# Mutations in a nanobody against a NifU N-terminal domain protein

The chemical problem at this site is to cover a mixed surface, where aromatic and aliphatic side chains on helices, loops and a strand lie beside charged ones. The target is a NIF system FeS cluster assembly NifU N-terminal domain-containing protein from Chloroflexota. All structures and outcomes are computed, not measured, with each effect judged by comparing modelled interfaces.

Target sequence: MYSRDVAEHFVNPRNVGTIENADGFGKASGGIRCPEDMAYVWIRVDDDRIVEITHKTLGCPVAIAASSMTCVMAENKTLEEAEGITQVLVIEALGGVPEAKADSIVAVEALRQAIADYRERGGQRSGGEV

Starting nanobody: QVQLQESGGGLVQPGGSLRLSCAASGSTISTMTVGWYRQAPGKQRELVAAIFSENKIFYADSVKGRFTISRDNAKNTVYLQMNSLKPEDTAVYYCTAYDRGTYKTYWGQGTQVTVSS

Structure prediction before any mutation:
Amino acid sequence: MYSRDVAEHFVNPRNVGTIENADGFGKASGGIRCPEDMAYVWIRVDDDRIVEITHKTLGCPVAIAASSMTCVMAENKTLEEAEGITQVLVIEALGGVPEAKADSIVAVEALRQAIADYRERGGQRSGGEV
Amino acid sequence: QVQLQESGGGLVQPGGSLRLSCAASGSTISTMTVGWYRQAPGKQRELVAAIFSENKIFYADSVKGRFTISRDNAKNTVYLQMNSLKPEDTAVYYCTAYDRGTYKTYWGQGTQVTVSS
């Protein structure tokens, strides 16, 4: 039914949690087919690089596994590199998902919103200014 | 405090059977996603079976048709029935559970399964 990577990331999701005083926060919900799926993403940024990323995700196995994989792919990336993470890349990293579940890949948009939130706060070089 | 306790491991001859148990305390296993991992010496830990719901079960290709995962909610326990065991199944087997309501992952301590003549 599910690929090995979807199952593995659903049973043991990575990067689950929050970040106290995060540098950016985003959320996104699933499309029309999956409106109950929701991902929340927190990031901490240092020197234009995501040094910590977490998620909390409500939804089906694909939604949770995709959030797990999205966080793994974004960890230690520059903001530009992280913005290059797409739904297609996450699906490929998971070994495929059913087409009807593509709307469950909600963490990619949540991550982009978290990055946008950080940039709107003016925080490319936040609180660590010396 | 949620704890997972595995049992049922041991030494068995090729072709034999074992049933592993994963008993949960401190929470209700029926609300969790439960998986069985194994790790052989020198190998990476791998997921062999998982139960998401009675209709949604995952098996690794290497164990399909030989292993059966099941849940007994009254006993708060998940089982792994392992039939037609092979030397390649020799590993420490770990139970893991993810609680979507609290966002927490739990691991058992592991139980050794050895398949040898």
């Amino acid at each position: 039914m599910y690929s090995r990577d979807v199952a593995e990331h659903f049973v043991n999701p990575r990067n689950v949690g929050t970040i106290e005083n995060a540098d950016g926060f985003g959320k996104a919900s699933g499309g029309i087919r999956c409106p109950e799926d929701m991902a929340y993403v927190w990031i901490r940024v240092d020197d234009d690089r995501i040094v910590e990323i977490t998620h909390k995700t409500l939804g089906c196995p694909v939604a949770i596994a995709a959030s797990s994989m999205t966080c793994v792919m974004a960890e230690n990336k520059t903001l530009e590199e992280a913005e290059g993470i797409t739904q297609v890349l996450v699906i490929e990293a998971l070994g495929g998902v059913p087409e009807a579940k593509a709307d469950s890949i909600v963490a990619v948009e949540a991550l982009r919103q978290a990055i946008a939130d950080y940039r709107e706060r003016g925080g490319q070089r936040s609180g660590g200014e010396v | 405090q949620v704890q997972l306790q595995e049992s049922g491991g041991g030494l068995v001859q090729p072709g034999g059977s074992l049933r592993l148990s994963c008993a949960a305390s401190g929470s209700t296993i029926s609300t969790m996603t439960v998986g069985w991992y194994r790790q052989a010496p020198g190998k990476q830990r791998e997921l062999v079976a998982a139960i998401f719901s009675e209709n949604k079960i995952f098996y690794a290709d290497s164990v399909k048709g030989r292993f059966t995962i099941s849940r007994d909610n009254a006993k708060n326990t998940v089982y792994l029935q392992m039939n037609s065991l092979k030397p390649e199944d020799t590993a420490v087997y770990y139970c893991t559970a993810y609680d979507r309501g609290t966002y927490k992952t739990y691991w058992g301590q592991g139980t050794q399964v050895t398949v040898s003549s």

Numbering is sequential along each chain, not by an antibody scheme. Residues belong to the binder unless marked as the target's. Each mutant is compared with the parent sequence, the best design up to that point.

(1) Methionine goes in place of Phe58, which rests on target Arg4 and Ala7 from CDR2, and isoleucine in place of Tyr98, which meets target Pro13 from CDR3. The pair is predicted to diminish binding sharply. No reliable pose emerges. Flat rings may suit these contacts, but either mutation could be responsible.

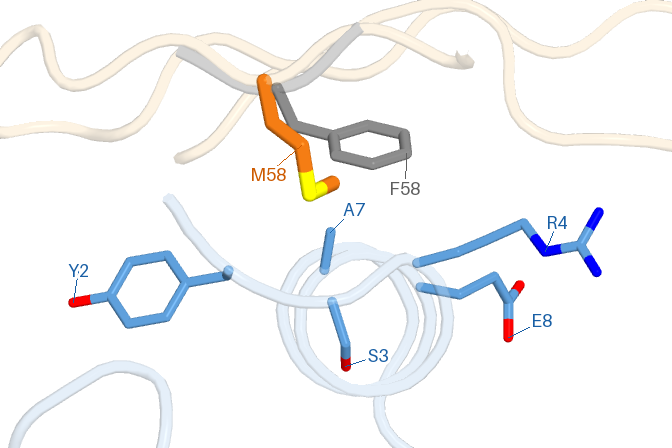
Methionine in place of Phe58 near target Arg4 and Ala7, with the old side chain gray, the new one orange and target residues blue. In every panel, a dashed line is a polar contact in that particular model; the text goes by what most predictions agree on, which may be fewer bonds.

(2) This mutant has isoleucine in place of Thr33 (CDR1), which touches target Phe10 and Val11, and leucine in place of Phe52 (CDR2), which spans both plus target Tyr2 and Ala7. A large predicted loss follows. The complex is uncertain, perhaps because two branched side chains fit poorly over the same patch.

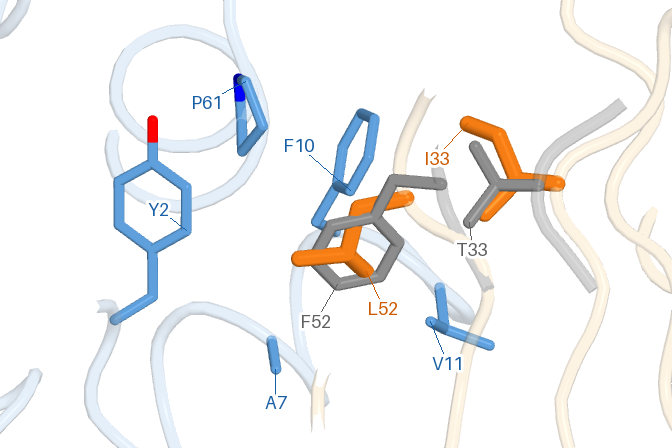
Leu52 and Ile33 near target Tyr2, Ala7, Phe10 and Val11.

(3) Leucine again stands in place of Phe52, now with arginine in place of Thr96, which grazes target Val11, and leucine in place of Tyr98, the partner of target Pro13. Predicted binding falls steeply. The model finds no dependable arrangement; a long cation near valine and the missing Tyr98 ring are both plausible causes.

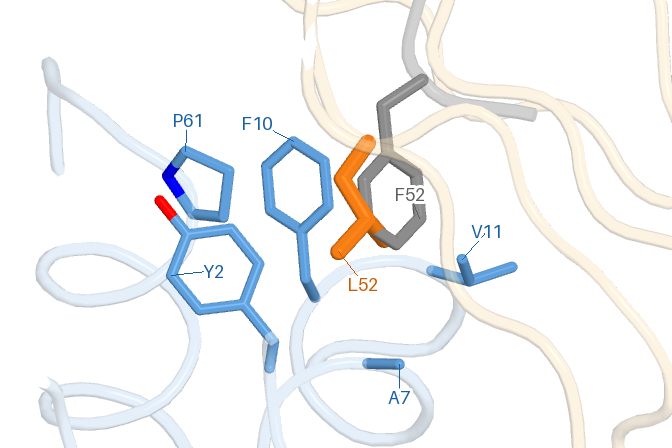
Leu52 near target Tyr2, Ala7, Phe10 and Val11.

(4) Aspartate in place of Thr33 and arginine in place of Phe52 alter two residues that share target Phe10 and Val11. The result is a large predicted loss. Placement is unreliable, probably because burying charges against nonpolar side chains costs them their hydration.

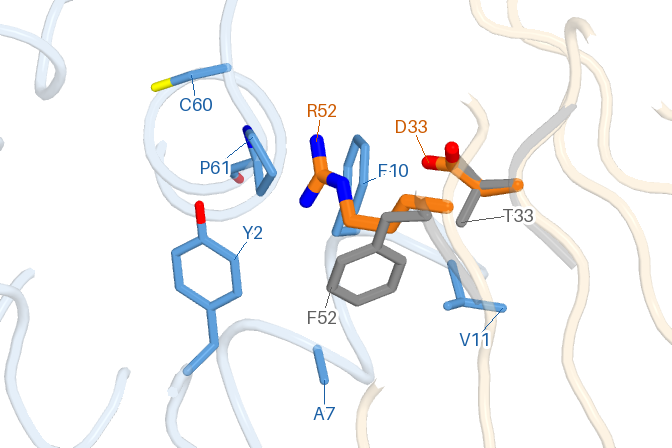
Arg52 and Asp33 near target Ala7, Phe10 and Val11.

(5) Aspartate goes in place of Phe52 and leucine in place of Phe58, both neighbours of target Ala7, with valine in place of Thr105, which skims target Asn12 and Pro13. The combination is predicted to diminish binding greatly. No clear pose remains. A carboxylate seems ill suited to the nonpolar patch, though its effect is not isolated.

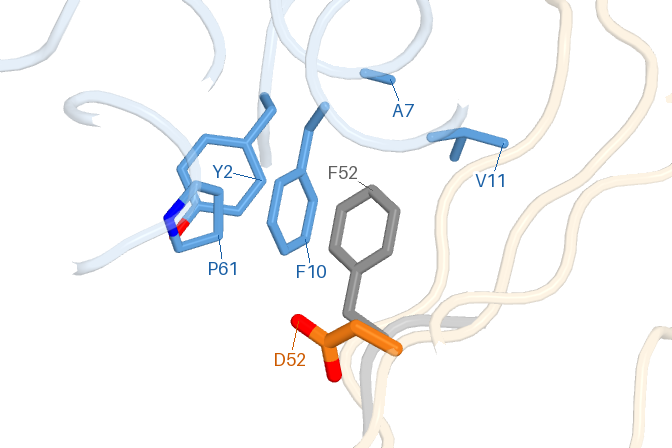
Asp52 near target Tyr2, Ala7, Phe10 and Val11.

(6) Three residues around target Val11 change: valine in place of Thr33, glutamine in place of the barely contacting Gly35, and glycine in place of Phe52. The predicted loss is severe. The binder cannot be placed with confidence. Gly52 presumably leaves a cavity, while Gln35 may crowd the interface.

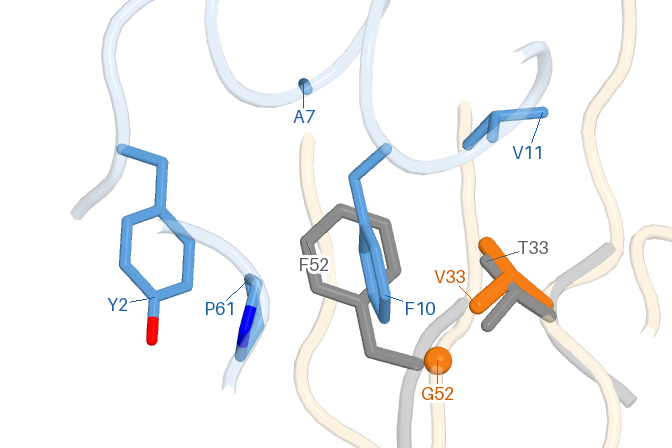
Gly52 and Val33 near target Tyr2, Phe10 and Val11.

(7) Arginine in place of Gly35, at the edge of target Val11, accompanies leucine in place of Phe58, on target Arg4 and Ala7. Together they are predicted to diminish binding heavily. Again the pose is uncertain. Position 35 may lack room, or the ring at 58 may be needed.

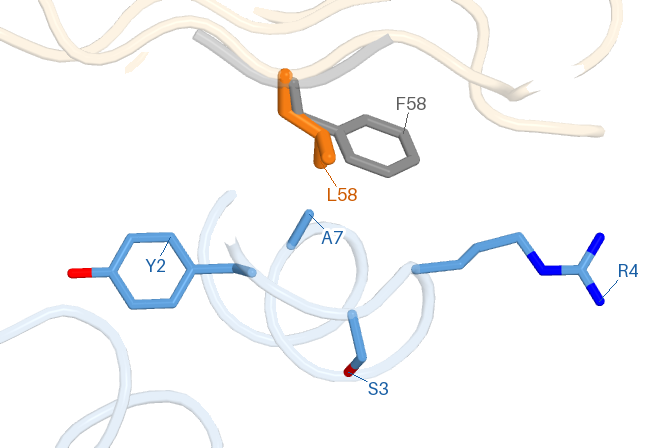
Leu58 near target Arg4 and Ala7.

(8) Proline goes in place of Thr33 and leucine in place of Phe52, both on target Phe10 and Val11. This pair is predicted to boost binding and becomes the parent sequence. Pro33 keeps target Phe10, and Leu52 keeps target Tyr2, Ala7 and Phe10; both release target Val11. Binder Lys56 gains target Tyr2 and Trp107 gains target Asn12, while Arg100 loses its hydrogen bond to the target Gly59 backbone. Mutant 2 differs only at position 33, so proline outperforms isoleucine beside Leu52, possibly by being compact or stiffening CDR1.

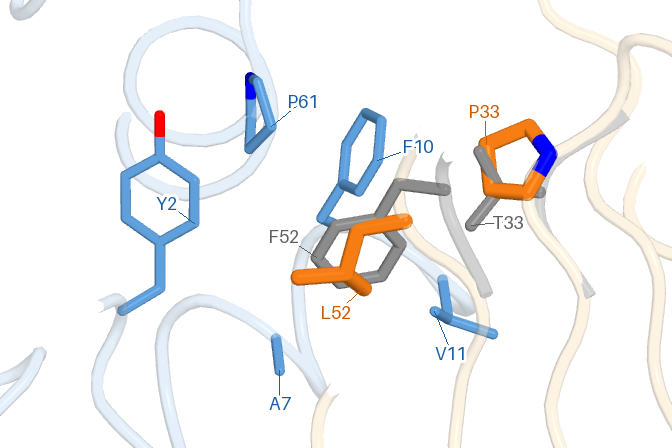
Leu52 and Pro33 near target Tyr2, Ala7, Phe10 and Val11.

(9) In CDR3, glutamine goes in place of Arg100, which lies on target Phe10 and Ile64, and phenylalanine in place of Tyr103, on target Val16 and Lys56. Predicted binding is essentially unchanged, and the parent sequence stays. Gln100 contacts target Leu58 and Ile64 and hydrogen-bonds to the target Gly59 backbone; Phe103 adds target Leu58. Neither the charge nor the hydroxyl appears essential.

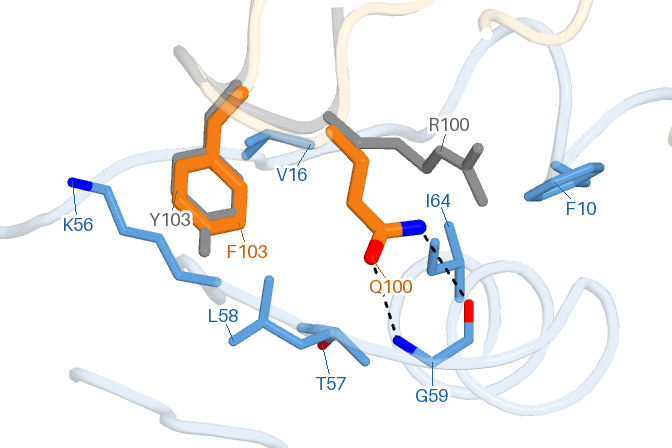
Phe103 and Gln100 near target Val16, Lys56, Leu58, Gly59 and Ile64.

(10) Serine in place of Val34, which brushes target Val11, comes with valine in place of Tyr103, on target Val16 and Lys56. There is a large predicted loss. Val103 reaches only target Val16, and Arg100 and Trp107 lose their contacts, although Thr105 gains a hydrogen bond to target Asn12. Valine may be too short, and Ser34 could also loosen the nanobody's core.

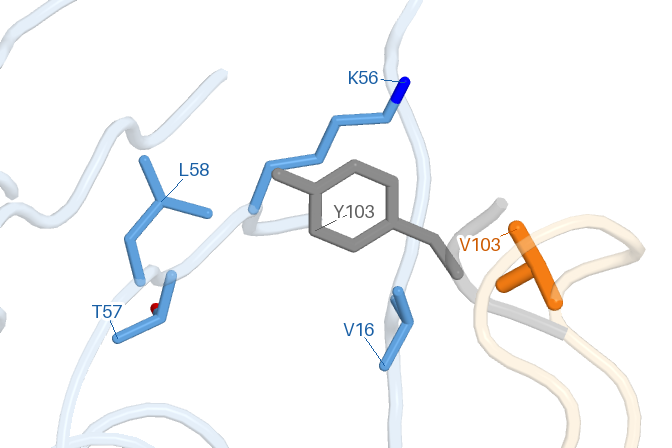
Val103 near target Val16, Lys56 and Leu58.

(11) Isoleucine goes in place of Tyr103, with serine in place of Thr96 and arginine in place of Thr105; both threonines lightly touch target Val11. The mutant is predicted to diminish binding substantially. Ile103 retains only target Val16, and Ser96 and Trp107 lose contact. Arg105 hydrogen-bonds to target Asn12, but this apparently cannot offset the reduced packing.

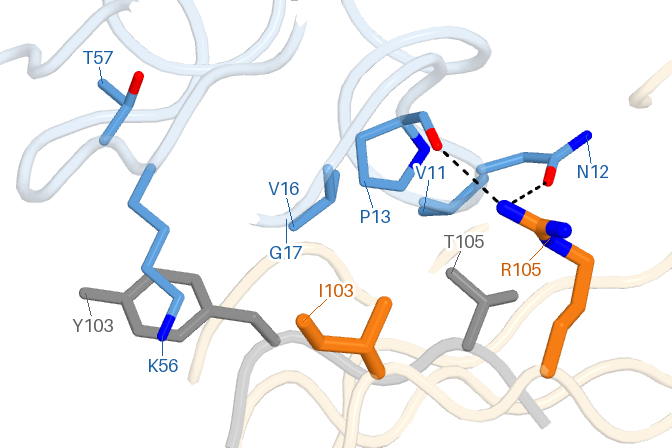
Ile103 and Arg105 near target Asn12, Val16 and Lys56.

(12) Methionine stands in place of Leu52, which covers target Tyr2, Ala7 and Phe10, and glycine in place of Tyr98, on target Pro13. A steep predicted loss results. No trustworthy pose is found. Glycine removes the ring and may loosen CDR3, though methionine could contribute.

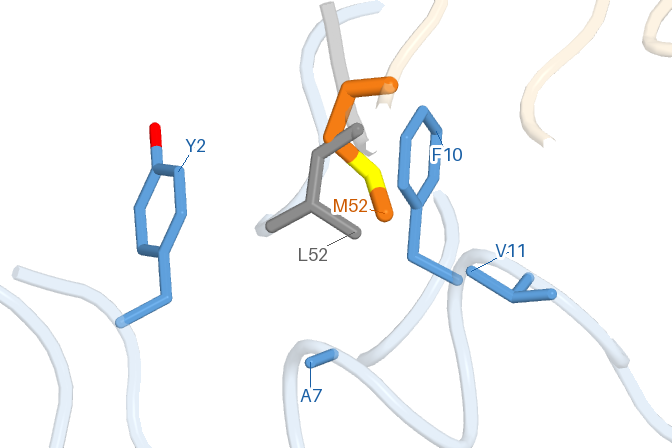
Met52 near target Tyr2, Ala7 and Phe10.

(13) Alanine in place of Pro33 and isoleucine in place of Leu52 change two partners of target Phe10. The predicted effect is negligible, so neither is kept. Ala33 adds target Val11, Ile52 adds target Pro61 and Tyr98 adds target Ile64, while Trp107 loses target Asn12. A compact residue beside a medium aliphatic one seems sufficient.

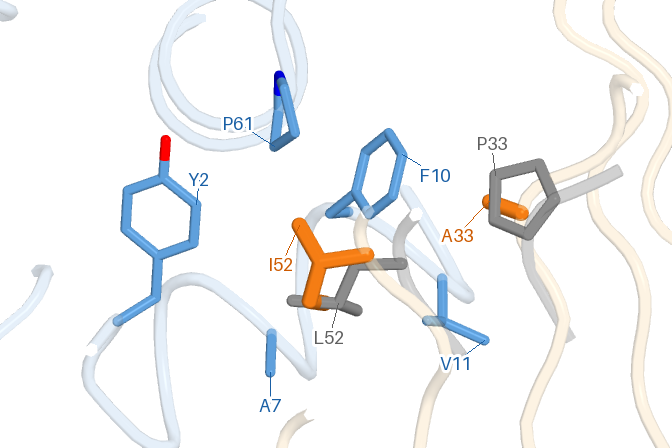
Ile52 and Ala33 near target Phe10, Val11 and Pro61.

(14) Valine goes in place of Leu52 and phenylalanine in place of Arg100, both on target Phe10, with leucine in place of Thr105, which skims target Val11, Asn12 and Pro13. These are predicted to diminish binding sharply. The pose becomes uncertain. Valine may underfill its site, but the cause is unresolved.

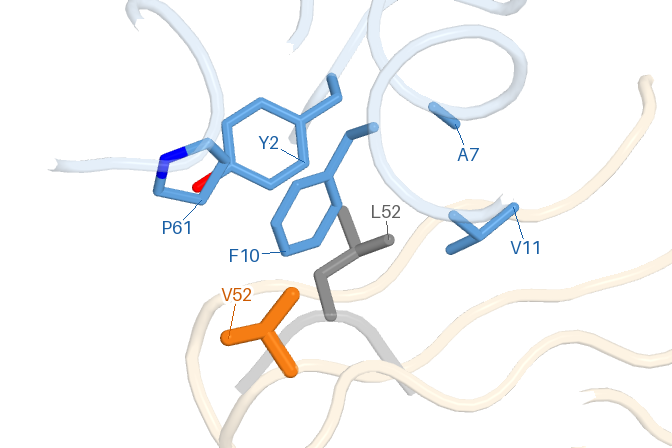
Val52 near target Tyr2, Ala7 and Phe10.

(15) Phenylalanine goes in place of both Val34, bordering target Val11, and Leu52, on target Tyr2, Ala7 and Phe10, with leucine in place of Tyr103, on target Val16 and Lys56. The predicted loss is large. Phe52 adds target Val11 and Pro61, and Leu103 keeps both partners, but binder Lys56, Arg100 and Trp107 each lose a contact. Bulk at 34 or the absent ring at 103 may be responsible.

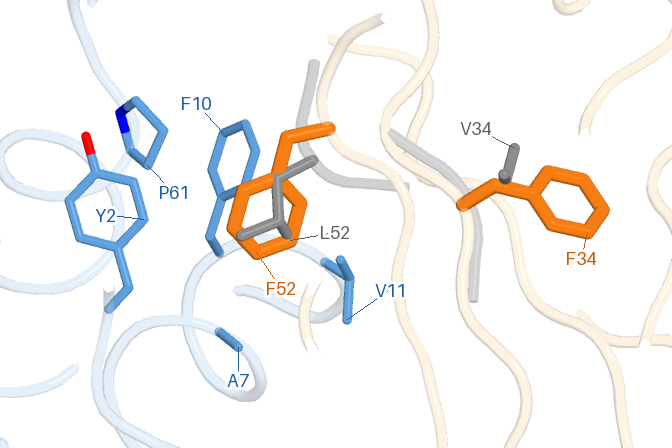
Phe52 and Phe34 near target Phe10, Val11 and Pro61.

(16) Aspartate goes in place of binder Lys56 (CDR2), on target Tyr2; asparagine in place of Asp99, which has no stable contact; and phenylalanine in place of Tyr103, on target Val16 and Lys56. The mutant gives a predicted gain and becomes the parent sequence. Asp56 keeps target Tyr2, Asn99 stays clear of the target, and Phe103 adds target Leu58. Phe103 did likewise in mutant 9 without a net benefit, so the altered charges may matter; contacts alone do not explain the result.

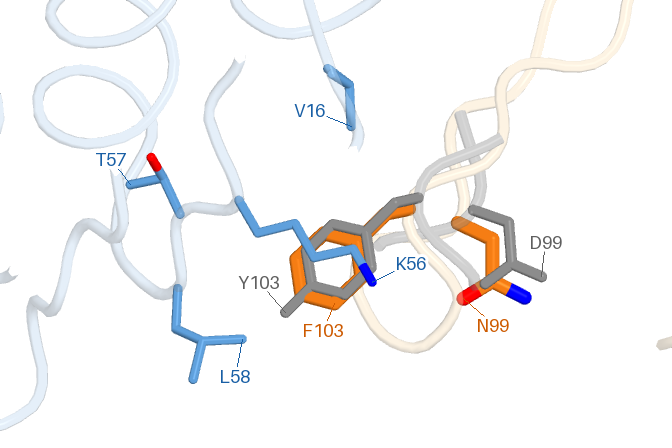
The Phe103 and Asn99 mutations, with target Val16, Lys56 and Leu58.

(17) Threonine goes in place of both Ile57, which makes no lasting contact, and Arg100, on target Phe10 and Ile64. Predicted binding holds level, and the parent sequence is retained. Thr100 only grazes target Phe10, Leu58 and Ile64, suggesting that close packing here is dispensable.

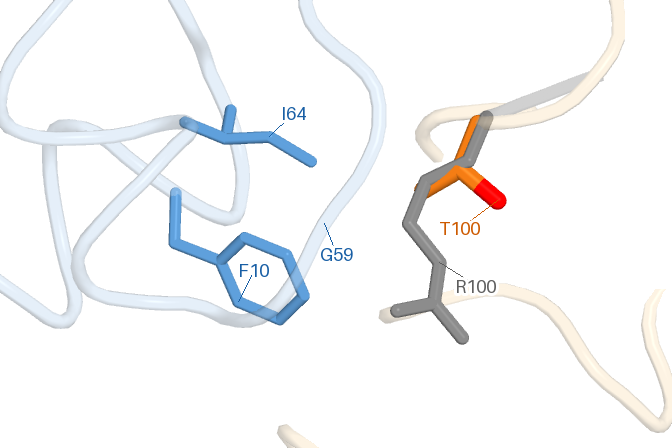
Thr100 near target Phe10, Gly59 and Ile64.

(18) Threonine in place of Arg100 returns, with serine in place of Thr28 and glycine in place of Thr31, two CDR1 residues without stable contacts. No appreciable change is predicted, and none is adopted. Thr100 rests on target Ile64 alone, again implying a tolerant position.

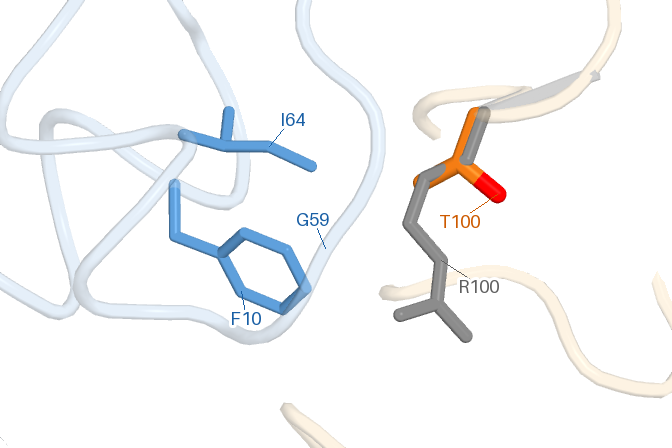
Thr100 beside target Ile64, with target Phe10 and Gly59.

The best design is mutant 16, carrying Pro33, Leu52, Asp56, Asn99 and Phe103. Its interface is modelled with confidence, and it is predicted to bind better than the starting nanobody.

Final sequence: QVQLQESGGGLVQPGGSLRLSCAASGSTISTMPVGWYRQAPGKQRELVAAILSENDIFYADSVKGRFTISRDNAKNTVYLQMNSLKPEDTAVYYCTAYNRGTFKTYWGQGTQVTVSS

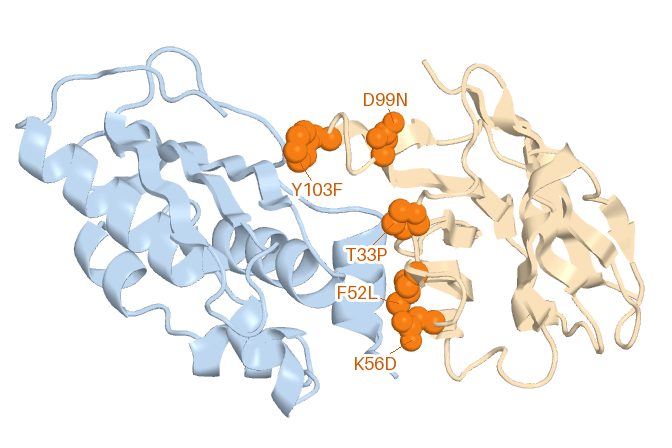
The final complex, target pale blue and binder pale orange, with side chains that differ from the start as orange spheres.

The predictions favor nonpolar coverage of target Tyr2, Ala7, Phe10 and Val11, using compact proline or alanine at 33 beside leucine or isoleucine at 52. They also favor aromatic rings at 58 against target Arg4 and Ala7, at 98 against target Pro13, and at 103 against target Val16, Lys56 and Leu58. Framework Tyr37, which hydrogen-bonds to target Glu8, and Leu47, on target Ala7, Glu8 and Val11, complete the interface with Asp56 and Trp107, although the framework contacts are never tested. Position 100 accepts arginine, glutamine or threonine.

The predictions disfavor removing those rings, placing charge at 33 or 52, shrinking 52 to valine or glycine, and enlarging Gly35. Each such change is tested only alongside others, so these cautions are inferences from combinations.